# Reading an antibody interface on a bacterial ferredoxin

The target is a bacterial ferredoxin, one of the small iron-sulfur proteins that carry electrons. The binder is an antibody Fv with a heavy chain (HC) and a light chain (LC).

Target sequence: MRVTVDFDRCASSGTCVQLVPDVFEIRDDGYLYLLNEEPDDARWDDLQEAADSCPTEAISISDG

Starting binder, HC then LC: VH: QVQLVESGGGLVKPGGSLRLSCVSSGFTFGDFAMSWVRQAPGGGLEWVANIFGLGTLTYYVDSVKGRFTSSRDNTKNSLFLQLNSLRAEDTGIYYCTRDDQKFDNWGQGTLVTVSS VL: DVVLTQSPLSLPVILGQPASISCRSSQSLLNEYGETRLNWFQQRPGQSPRRLIYKVSERDSGVPERFSGSGSGTDFTLEISRVEAEDVGIYYCMQQFEGPLTFGQGTKVEIK

Predicted starting complex, target first:
Amino acid sequence: MRVTVDFDRCASSGTCVQLVPDVFEIRDDGYLYLLNEEPDDARWDDLQEAADSCPTEAISISDG
Amino acid sequence: QVQLVESGGGLVKPGGSLRLSCVSSGFTFGDFAMSWVRQAPGGGLEWVANIFGLGTLTYYVDSVKGRFTSSRDNTKNSLFLQLNSLRAEDTGIYYCTRDDQKFDNWGQGTLVTVSS
Amino acid sequence: DVVLTQSPLSLPVILGQPASISCRSSQSLLNEYGETRLNWFQQRPGQSPRRLIYKVSERDSGVPERFSGSGSGTDFTLEISRVEAEDVGIYYCMQQFEGPLTFGQGTKVEIK
């Protein structure tokens, strides 16, 4: 799977880092970063929960 | 309308402590990262700390690490900065602002004076 | 740390005339995602800072069109096409390229 983040929309609540800390990192510049843009498909449910929890819909997940 | 109101500044001796507060309205506070920025006498601005929405992750400028602690209570729309072991160079106006919204809204500031 | 150097530090201007403020970075602010996270703030006398421009050239809502930002890499400029009395104050650039976040030292704009 592939994960992307829209920096213009990003609101850094910290929820996605709590849910999937090996994929997401928030840095001291205030932005959300991806540690792994192509996580294992076994992580799909956790990543979908992170994307659904984003208040600004900044996180996208796709099969490709 | 986003509003941010700081309080808790005052005059304190070196080595003393203060607790700053920032009360917010007009947005869902818990969704957003917040920052503290201070302004020295003479005008210089320095980013001091941030804290992300859940309150579990914080970053600090090196000069305040171990002395300052940022926290938040999302049920009260409130941001806090605990200032310990204060030094003369910590003197300034302390602002709260929205970090992850690229510093789009600032409070009016609260004055901290550290003097013998 | 990224150091931002503004020039001039003091800028006396005549009402109705243009003003230009330079901000130079100790390193390029273009990140690996193609964004340049350089912002401009205005602080009027006795007030808190107000964001004018983000991402080099994006004007905030409610900011007059006489304010414009430009630049790339290490060199950035804030321009006021015709200075008005309410433009008196201190202008700061600020970077969000890497932590710790840093500001320029400020440019004081005064009517002369």

Residues are numbered sequentially along each chain, not by an antibody scheme. The site on the target combines a loop around Phe7 to Gly14, a helical stretch with Thr15, Val17 and Gln18, and strand residues Ile26, Arg27, Gly30, Tyr31, Tyr33 and Leu34, with Asp28 and Asp29 in the turn between strands. It offers greasy and aromatic patches, exposed backbone, and several acidic groups beside one arginine.

All structures and binding outcomes here are computed predictions, and none has been measured.

Each variant is compared with the reference, the best design so far. At the outset that is the starting binder, which the model cannot place on the target with any certainty.

## 1. HC p.Phe52Leu

The HC p.Phe52Leu variant is thought to leave this binder about as able to bind the target as before, so the reference stays as it is. Position 52 lies in CDR-H2. The change swaps a large aromatic side chain for a smaller aliphatic one, but neither version has a trustworthy placement. There are no contacts from which to explain the result.

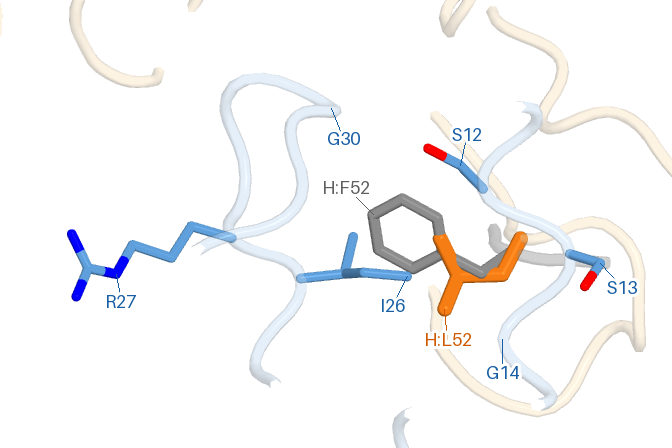
HC p.Phe52Leu, with the old side chain in gray, the new one in orange and target residues, including Ser12, Ser13 and Ile26, in blue. Dashes in these pictures mark polar contacts in a single prediction; the description keeps to bonds found in a majority of the models.

## 2. HC p.Gln101Asn

Entry for the HC p.Gln101Asn variant of this binder. Verdict: improved binder, by prediction, and the new reference. Residue 101 is in CDR-H3. With Gln101 the model gives no dependable placement. With Asn101 it does: the side chain hydrogen-bonds to the backbone of the target's Gly30 and sits against Cys10, Gly30 and Tyr31. Asparagine keeps the amide of glutamine on a shorter side chain, which may suit this spot better.

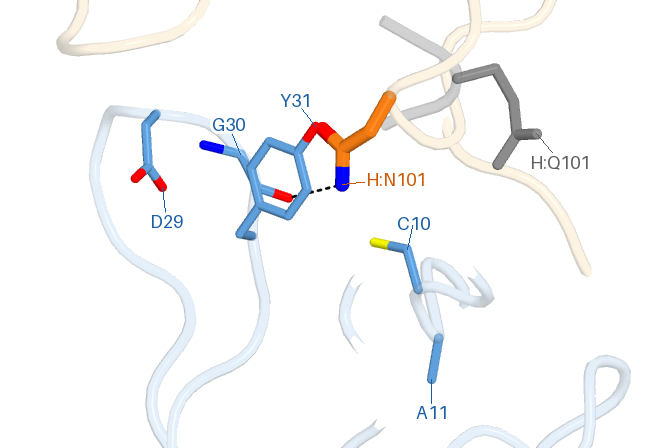
HC p.Gln101Asn beside target residues Cys10, Gly30 and Tyr31.

## 3. HC p.Ala33Lys/HC p.Phe52Tyr/LC p.Gly99Arg

Predicted affinity for the HC p.Ala33Lys/HC p.Phe52Tyr/LC p.Gly99Arg variant goes down, and by a large margin, so the reference is kept. In the reference, HC Ala33 (CDR-H1) lightly contacts the target's Ser12, HC Phe52 packs against Ser12 and Ile26, and LC Gly99 (CDR-L3) lightly contacts Asp28 and Asp29. The variant has no reliable placement, so none of these contacts can be traced. Two small residues become long, charged ones, which may crowd the interface, but the three changes cannot be separated.

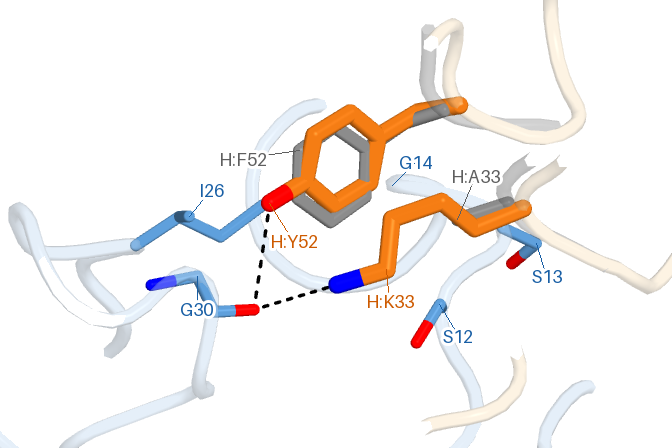
HC p.Phe52Tyr and HC p.Ala33Lys near target residues Ser12, Ile26 and Gly30.

## 4. HC p.Ala33Leu/HC p.Phe52Thr/HC p.Asp99Trp

What is modeled in this case is HC p.Ala33Leu/HC p.Phe52Thr/HC p.Asp99Trp, and it appears to enhance binding to the target. All three changes enter the reference. Leu33 packs against the target's Ser12 and Gly30, while its backbone pairs with that of Ala11. Thr52 keeps the contact with Ile26 but gives up Ser12. In CDR-H3, Asp99 has no lasting contact, whereas Trp99 covers Ser12, Gly30 and Tyr31 and hydrogen-bonds to the backbone of Asp29.

Elsewhere, HC Asn50 gains a hydrogen bond to the backbone of Asp28, while LC Glu32 loses its salt bridge with Arg27. The larger nonpolar surface at 33 and 99 may help, though no single change can claim the gain.

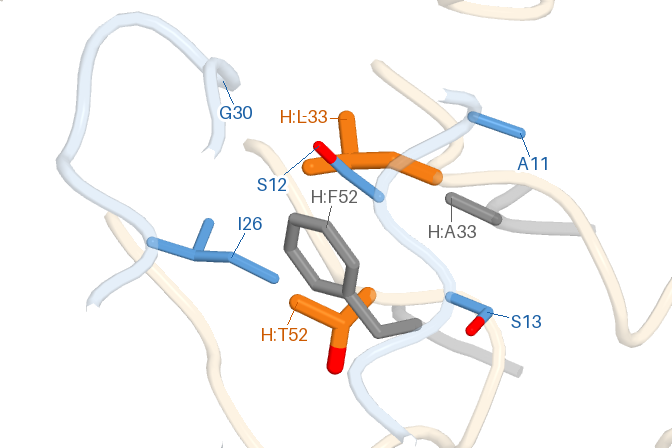
HC p.Phe52Thr and HC p.Ala33Leu with target residues Ala11, Ser12, Ile26 and Gly30.

## 5. LC p.Tyr33Gly

For the LC p.Tyr33Gly variant, the predicted binding affinity declines, and the reference is unchanged. LC Tyr33, in CDR-L1, packs against two aromatic residues of the target, Phe7 and Tyr33. Glycine has no side chain to replace that surface, and no steady contact remains. The loss of aromatic packing is a likely reason.

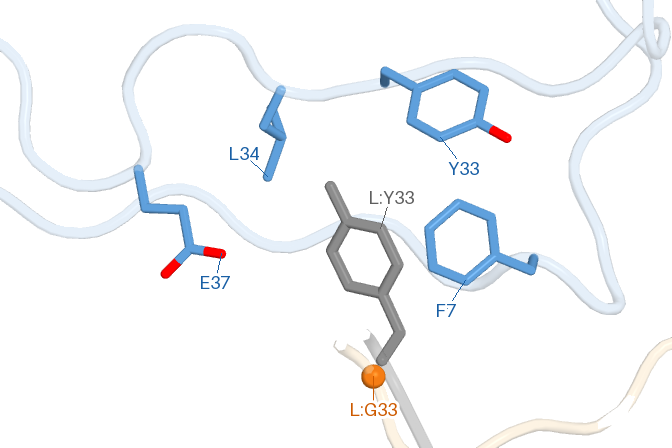
LC p.Tyr33Gly facing target residues Phe7, Tyr33 and Leu34.

## 6. HC p.Thr28Asp/HC p.Trp99Leu/LC p.Gly99Arg

The HC p.Thr28Asp/HC p.Trp99Leu/LC p.Gly99Arg variant is thought to leave this binder far less able to bind the target, so the reference stands. HC Thr28 (CDR-H1) has no steady contact to lose. HC Trp99 covers the target's Ser12, Gly30 and Tyr31, and the backbone of LC Gly99 hydrogen-bonds to Asp28. The variant cannot be placed with assurance. A bulky arginine where glycine had sat close to the target is one possible cause, but the changes come as a set.

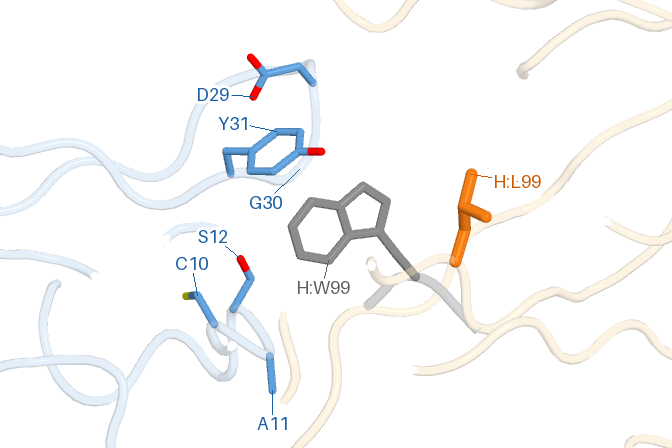
HC p.Trp99Leu near target residues Ser12, Asp29, Gly30 and Tyr31.

## 7. HC p.Leu33Ile/HC p.Gly53Leu/LC p.Arg37His

Entry for the HC p.Leu33Ile/HC p.Gly53Leu/LC p.Arg37His variant of this binder. Verdict: severely impaired binder, by prediction, and not carried forward. In the reference, HC Leu33 packs on the target's Ser12 and Gly30, the backbone of HC Gly53 (CDR-H2) pairs with Ser12 and Ser13, and LC Arg37 (CDR-L1) packs on Tyr31 and hydrogen-bonds to Tyr33. No credible placement survives. Added bulk at Gly53 could disturb a close backbone contact, but the trial does not isolate it.

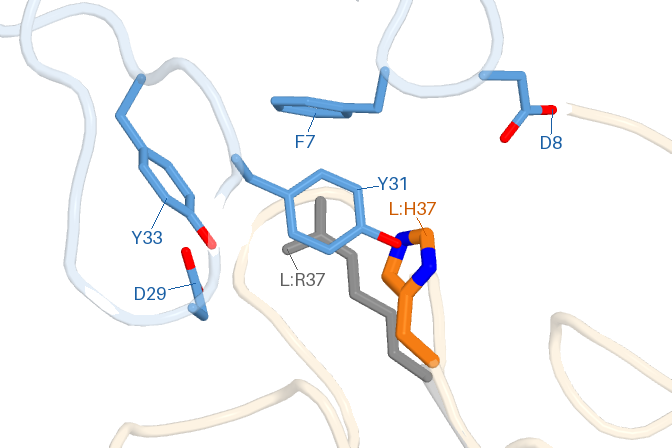
LC p.Arg37His, laid onto the earlier design's pose, near target residues Asp29, Tyr31 and Tyr33.

## 8. LC p.Tyr33Asn

Predicted affinity for the LC p.Tyr33Asn variant goes down, and the reference keeps its tyrosine. Asn33 still packs against the target's Phe7 but loses contact with the target's Tyr33. The glycine variant loses that contact too. A small polar side chain probably cannot replace the broad aromatic surface of tyrosine here.

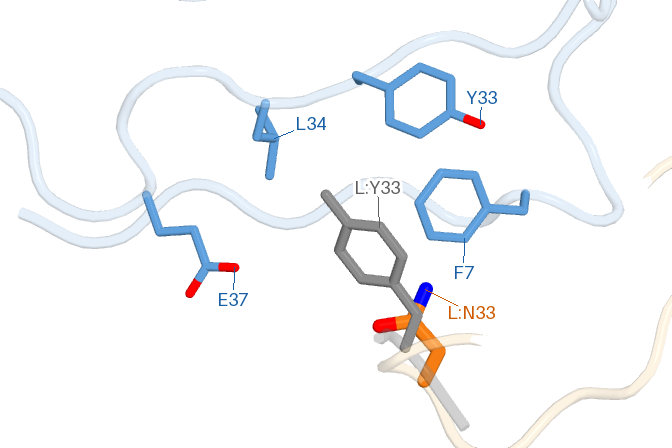
LC p.Tyr33Asn with target residues Phe7, Tyr33 and Leu34.

## 9. HC p.Trp99Leu

What is modeled in this case is HC p.Trp99Leu, and it appears to enhance binding to the target. Leu99 joins the reference. This is surprising from the contacts: Trp99 covers Ser12, Gly30 and Tyr31 and reaches the backbone of Asp29, while Leu99 touches nothing steadily. The one gain listed is LC Glu32 packing against the target's Tyr33, which hardly accounts for the result. The same change appears in variant 6, so the predicted collapse there must involve one or both of its partners.

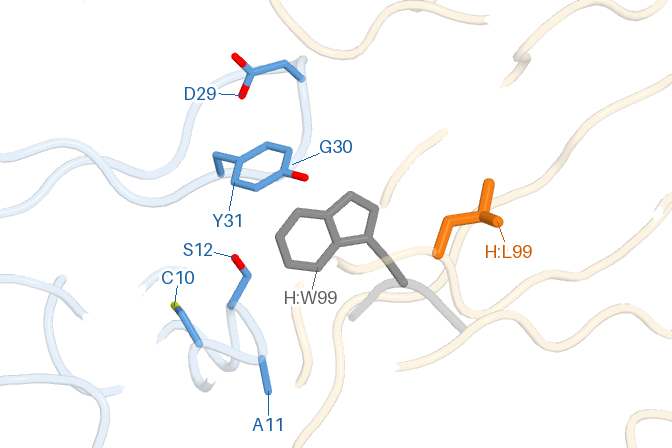
HC p.Trp99Leu, on its own, near target residues Ser12, Asp29, Gly30 and Tyr31.

## 10. HC p.Leu54Asn

For the HC p.Leu54Asn variant, the predicted binding affinity holds roughly steady, and the reference keeps leucine. This CDR-H2 residue pairs through its backbone with the target's Ser13, and either side chain packs on Gly14. Leucine also packs on Thr15. Asparagine gives that up for hydrogen bonds to the backbone of Gly14 and to Gln18. Greasy and polar contacts seem to offset each other.

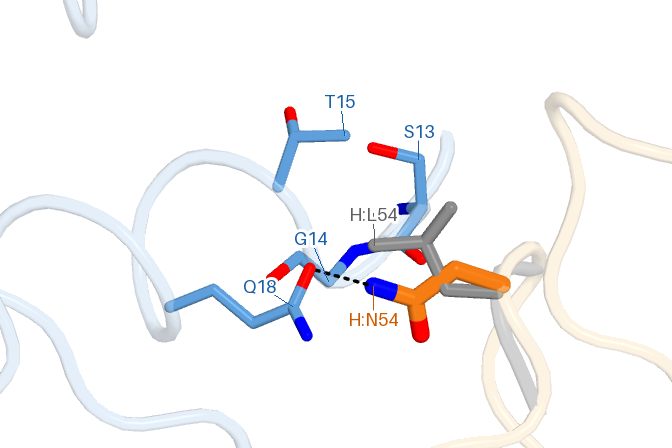
HC p.Leu54Asn beside target residues Ser13, Gly14, Thr15 and Gln18.

## 11. HC p.Tyr59Phe

The HC p.Tyr59Phe variant is thought to leave this binder about as able to bind the target as before, so the reference is unchanged. In CDR-H2, Tyr59 packs on the target's Ile26, Arg27 and Asp28 and hydrogen-bonds to the backbone of Ile26. Phenylalanine lacks the hydroxyl and loses that bond, yet keeps all the packing. The aromatic ring probably matters more than the hydroxyl.

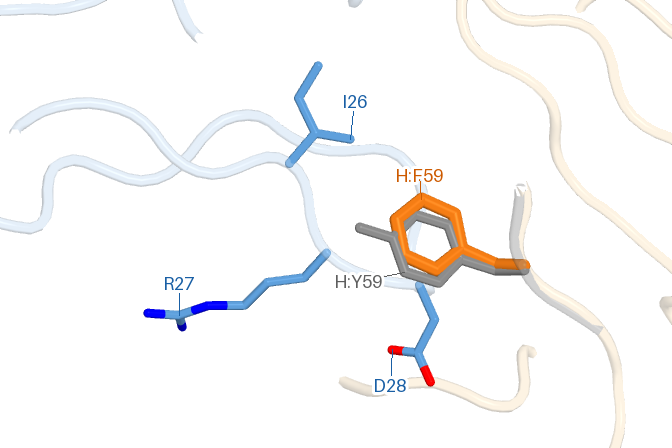
HC p.Tyr59Phe against target residues Ile26, Arg27 and Asp28.

## 12. LC p.Arg37Lys

Entry for the LC p.Arg37Lys variant of this binder. Verdict: severely impaired binder, by prediction, and the reference retains arginine. Arg37 packs on the target's Tyr31 and hydrogen-bonds to Tyr33. With lysine, the model loses any firm placement. Since both side chains are positively charged, charge alone is evidently not enough; arginine's larger, flatter end group may be what counts.

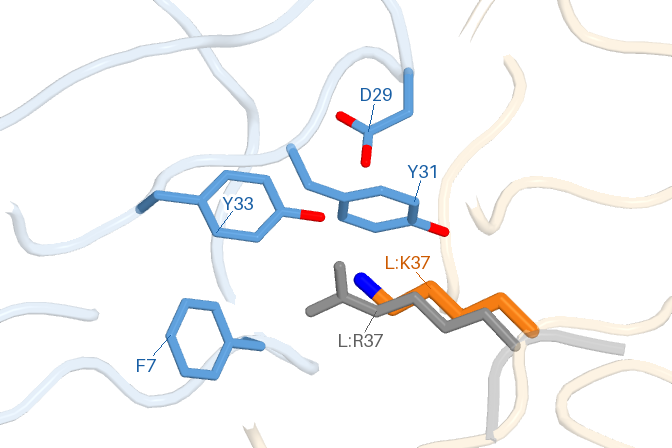
LC p.Arg37Lys near target residues Asp29, Tyr31 and Tyr33.

## 13. HC p.Leu33Asn

Predicted affinity for the HC p.Leu33Asn variant goes down sharply, so Leu33 stays in the reference. Asn33 keeps the backbone pairing with the target's Ala11 and the packing on Ser12, but loses Gly30. That is a modest change in contacts for so large a predicted drop. Putting a polar group in a nonpolar position may add to the cost.

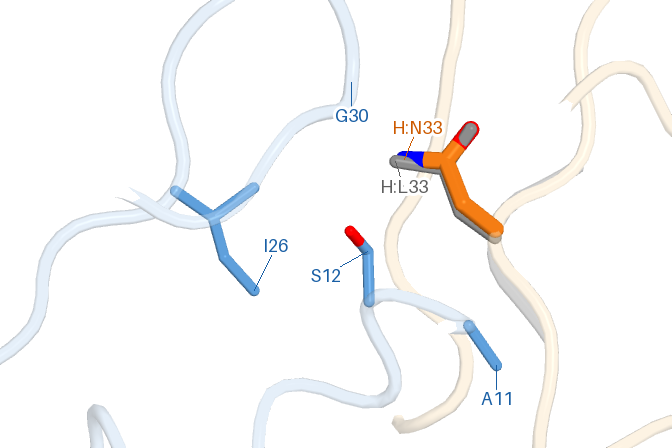
HC p.Leu33Asn with target residues Ala11, Ser12 and Gly30.

## 14. LC p.Gln96Leu

What is modeled in this case is LC p.Gln96Leu, and it appears to impair binding to the target. The reference is kept. Both side chains in this CDR-L3 position pack on the target's Tyr31, so the local contact does not explain the decline. The differences lie elsewhere: HC Asn50 loses its hydrogen bond to the backbone of Asp28, HC Asn101 no longer packs on Tyr31, and LC Glu32 leaves Tyr33. A new salt bridge between LC Arg37 and Asp29 does not appear to compensate.

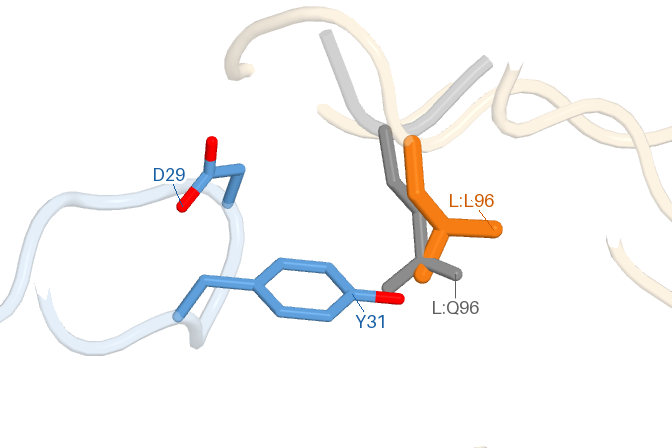
LC p.Gln96Leu near target residues Asp29 and Tyr31.

## 15. LC p.Glu35Lys

For the LC p.Glu35Lys variant, the predicted binding affinity declines steeply, and the reference keeps glutamate. Glu35, in CDR-L1, packs on the target's Phe7 but sits near the like-charged Asp8. Lysine should ease that repulsion, yet it only grazes Asp8 and loses Phe7. Lost packing may outweigh the better charge match, though the size of the drop is not fully explained.

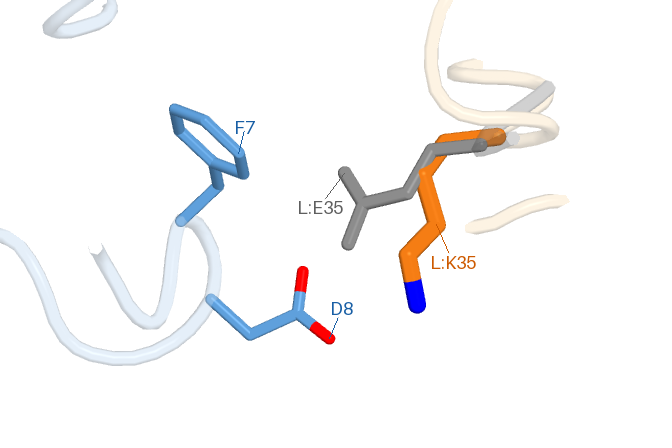
LC p.Glu35Lys with target residues Phe7 and Asp8.

## 16. HC p.Asn50His

The HC p.Asn50His variant is thought to leave this binder about as able to bind the target as before, and it is not carried forward. Both side chains, in CDR-H2, hydrogen-bond to the backbone of the target's Asp28. Histidine also packs on Asp28, Asp29 and Gly30, with no clear predicted benefit. The shared hydrogen bond may be the feature that matters.

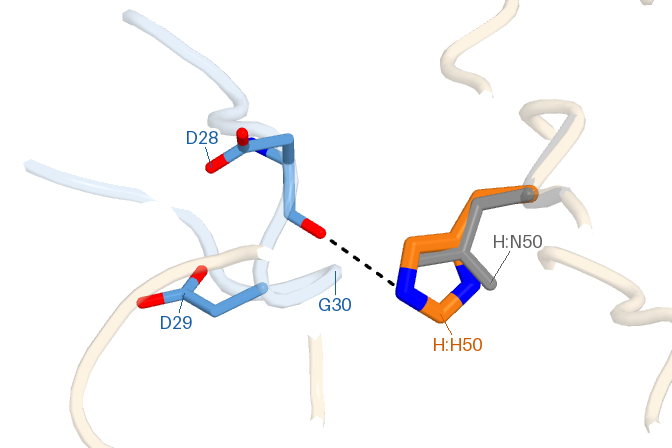
HC p.Asn50His beside target residues Asp28, Asp29 and Gly30.

## 17. HC p.Thr52Asp/HC p.Asn101Gln/HC p.Lys102Glu

Entry for the HC p.Thr52Asp/HC p.Asn101Gln/HC p.Lys102Glu variant of this binder. Verdict: severely impaired binder, by prediction, and the reference is unchanged. Thr52 packs on the target's Ile26, but Asp52 makes only glancing contacts. In the current reference, Asn101 hydrogen-bonds to the backbone of Phe7 and to Asp8 and Tyr31; Gln101 keeps only the bond to Tyr31. Glu102 puts a negative charge near Asp8, where Lys102 had a positive one. Lost hydrogen bonds and poorer charge matching may both contribute, but their shares are unknown.

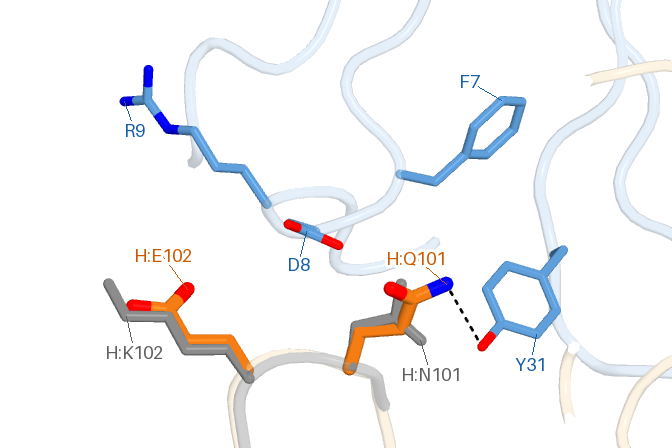
HC p.Asn101Gln and HC p.Lys102Glu near target residues Phe7, Asp8 and Tyr31.

## 18. LC p.Leu101Pro

Predicted affinity for the LC p.Leu101Pro variant goes up, and Pro101 enters the reference. Both residues, in CDR-L3, pack on the target's Asp29, so the change's own contact does not explain the gain. Its neighbors differ more: LC Gln96 now hydrogen-bonds to the backbone of Asp29, and LC Glu98 forms a salt bridge with Arg27 and a backbone pairing with Asp28. Some contacts are lost, including LC Glu32 packing on Tyr33. Proline may favor a loop shape that suits these neighbors.

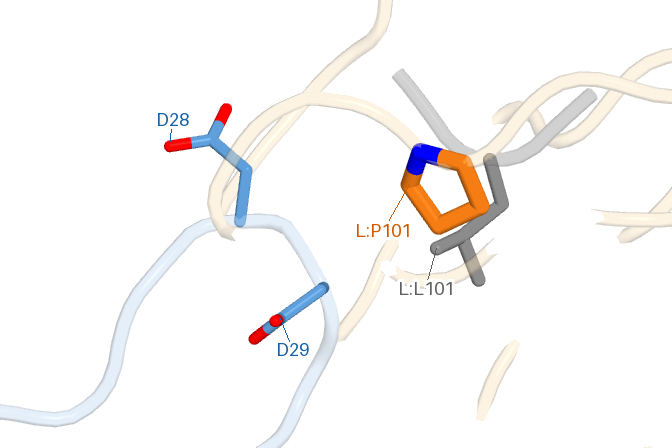
LC p.Leu101Pro against target residues Asp28 and Asp29.

## The best design

The last reference is the best design overall, and it is predicted to bind far better than the starting binder. It carries HC p.Ala33Leu/HC p.Phe52Thr/HC p.Asp99Leu/HC p.Gln101Asn/LC p.Leu101Pro, and the model places it on the target with confidence.

Final binder, HC then LC: VH: QVQLVESGGGLVKPGGSLRLSCVSSGFTFGDFLMSWVRQAPGGGLEWVANITGLGTLTYYVDSVKGRFTSSRDNTKNSLFLQLNSLRAEDTGIYYCTRLDNKFDNWGQGTLVTVSS VL: DVVLTQSPLSLPVILGQPASISCRSSQSLLNEYGETRLNWFQQRPGQSPRRLIYKVSERDSGVPERFSGSGSGTDFTLEISRVEAEDVGIYYCMQQFEGPPTFGQGTKVEIK

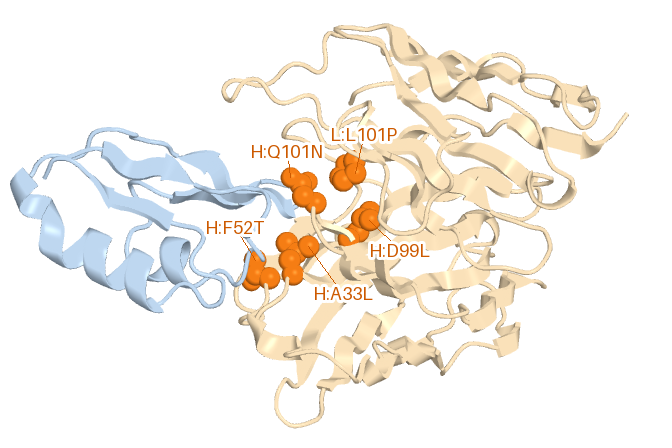
The whole final complex, with the target in pale blue, the binder in pale orange and the side chains that differ from the start as orange spheres.

## What this target wants from a binder

On the heavy chain, the predictions favor leucine at 33, packed on Ser12 and Gly30; asparagine there is predicted to be costly. Position 59 wants an aromatic ring, with or without the hydroxyl. Position 50 wants a side chain that can hydrogen-bond to the backbone of Asp28, and position 54 tolerates leucine or asparagine. Asparagine is favored over glutamine at 101, and leucine over tryptophan at 99, although the contacts do not say why. Threonine at 52 arrives only in company, so its own value is unproven.

On the light chain, the predictions favor tyrosine at 33 for the aromatic patch of Phe7 and Tyr33, arginine rather than lysine at 37, glutamine rather than leucine at 96, and proline at 101. Glutamate at 35 is favored over lysine despite its acidic neighbor. Lys55 and Glu98 form salt bridges with Asp8 and Arg27 in the final model, but neither is tested by a change.

The predictions also advise caution with bulk at HC Gly53 and LC Gly99, whose backbones meet the target closely. Larger residues there appear only in variants predicted to fail badly, always alongside other changes, so the warning is reasonable but not isolated. The broader lesson is to match charge where possible without giving up packing or backbone hydrogen bonds to do so.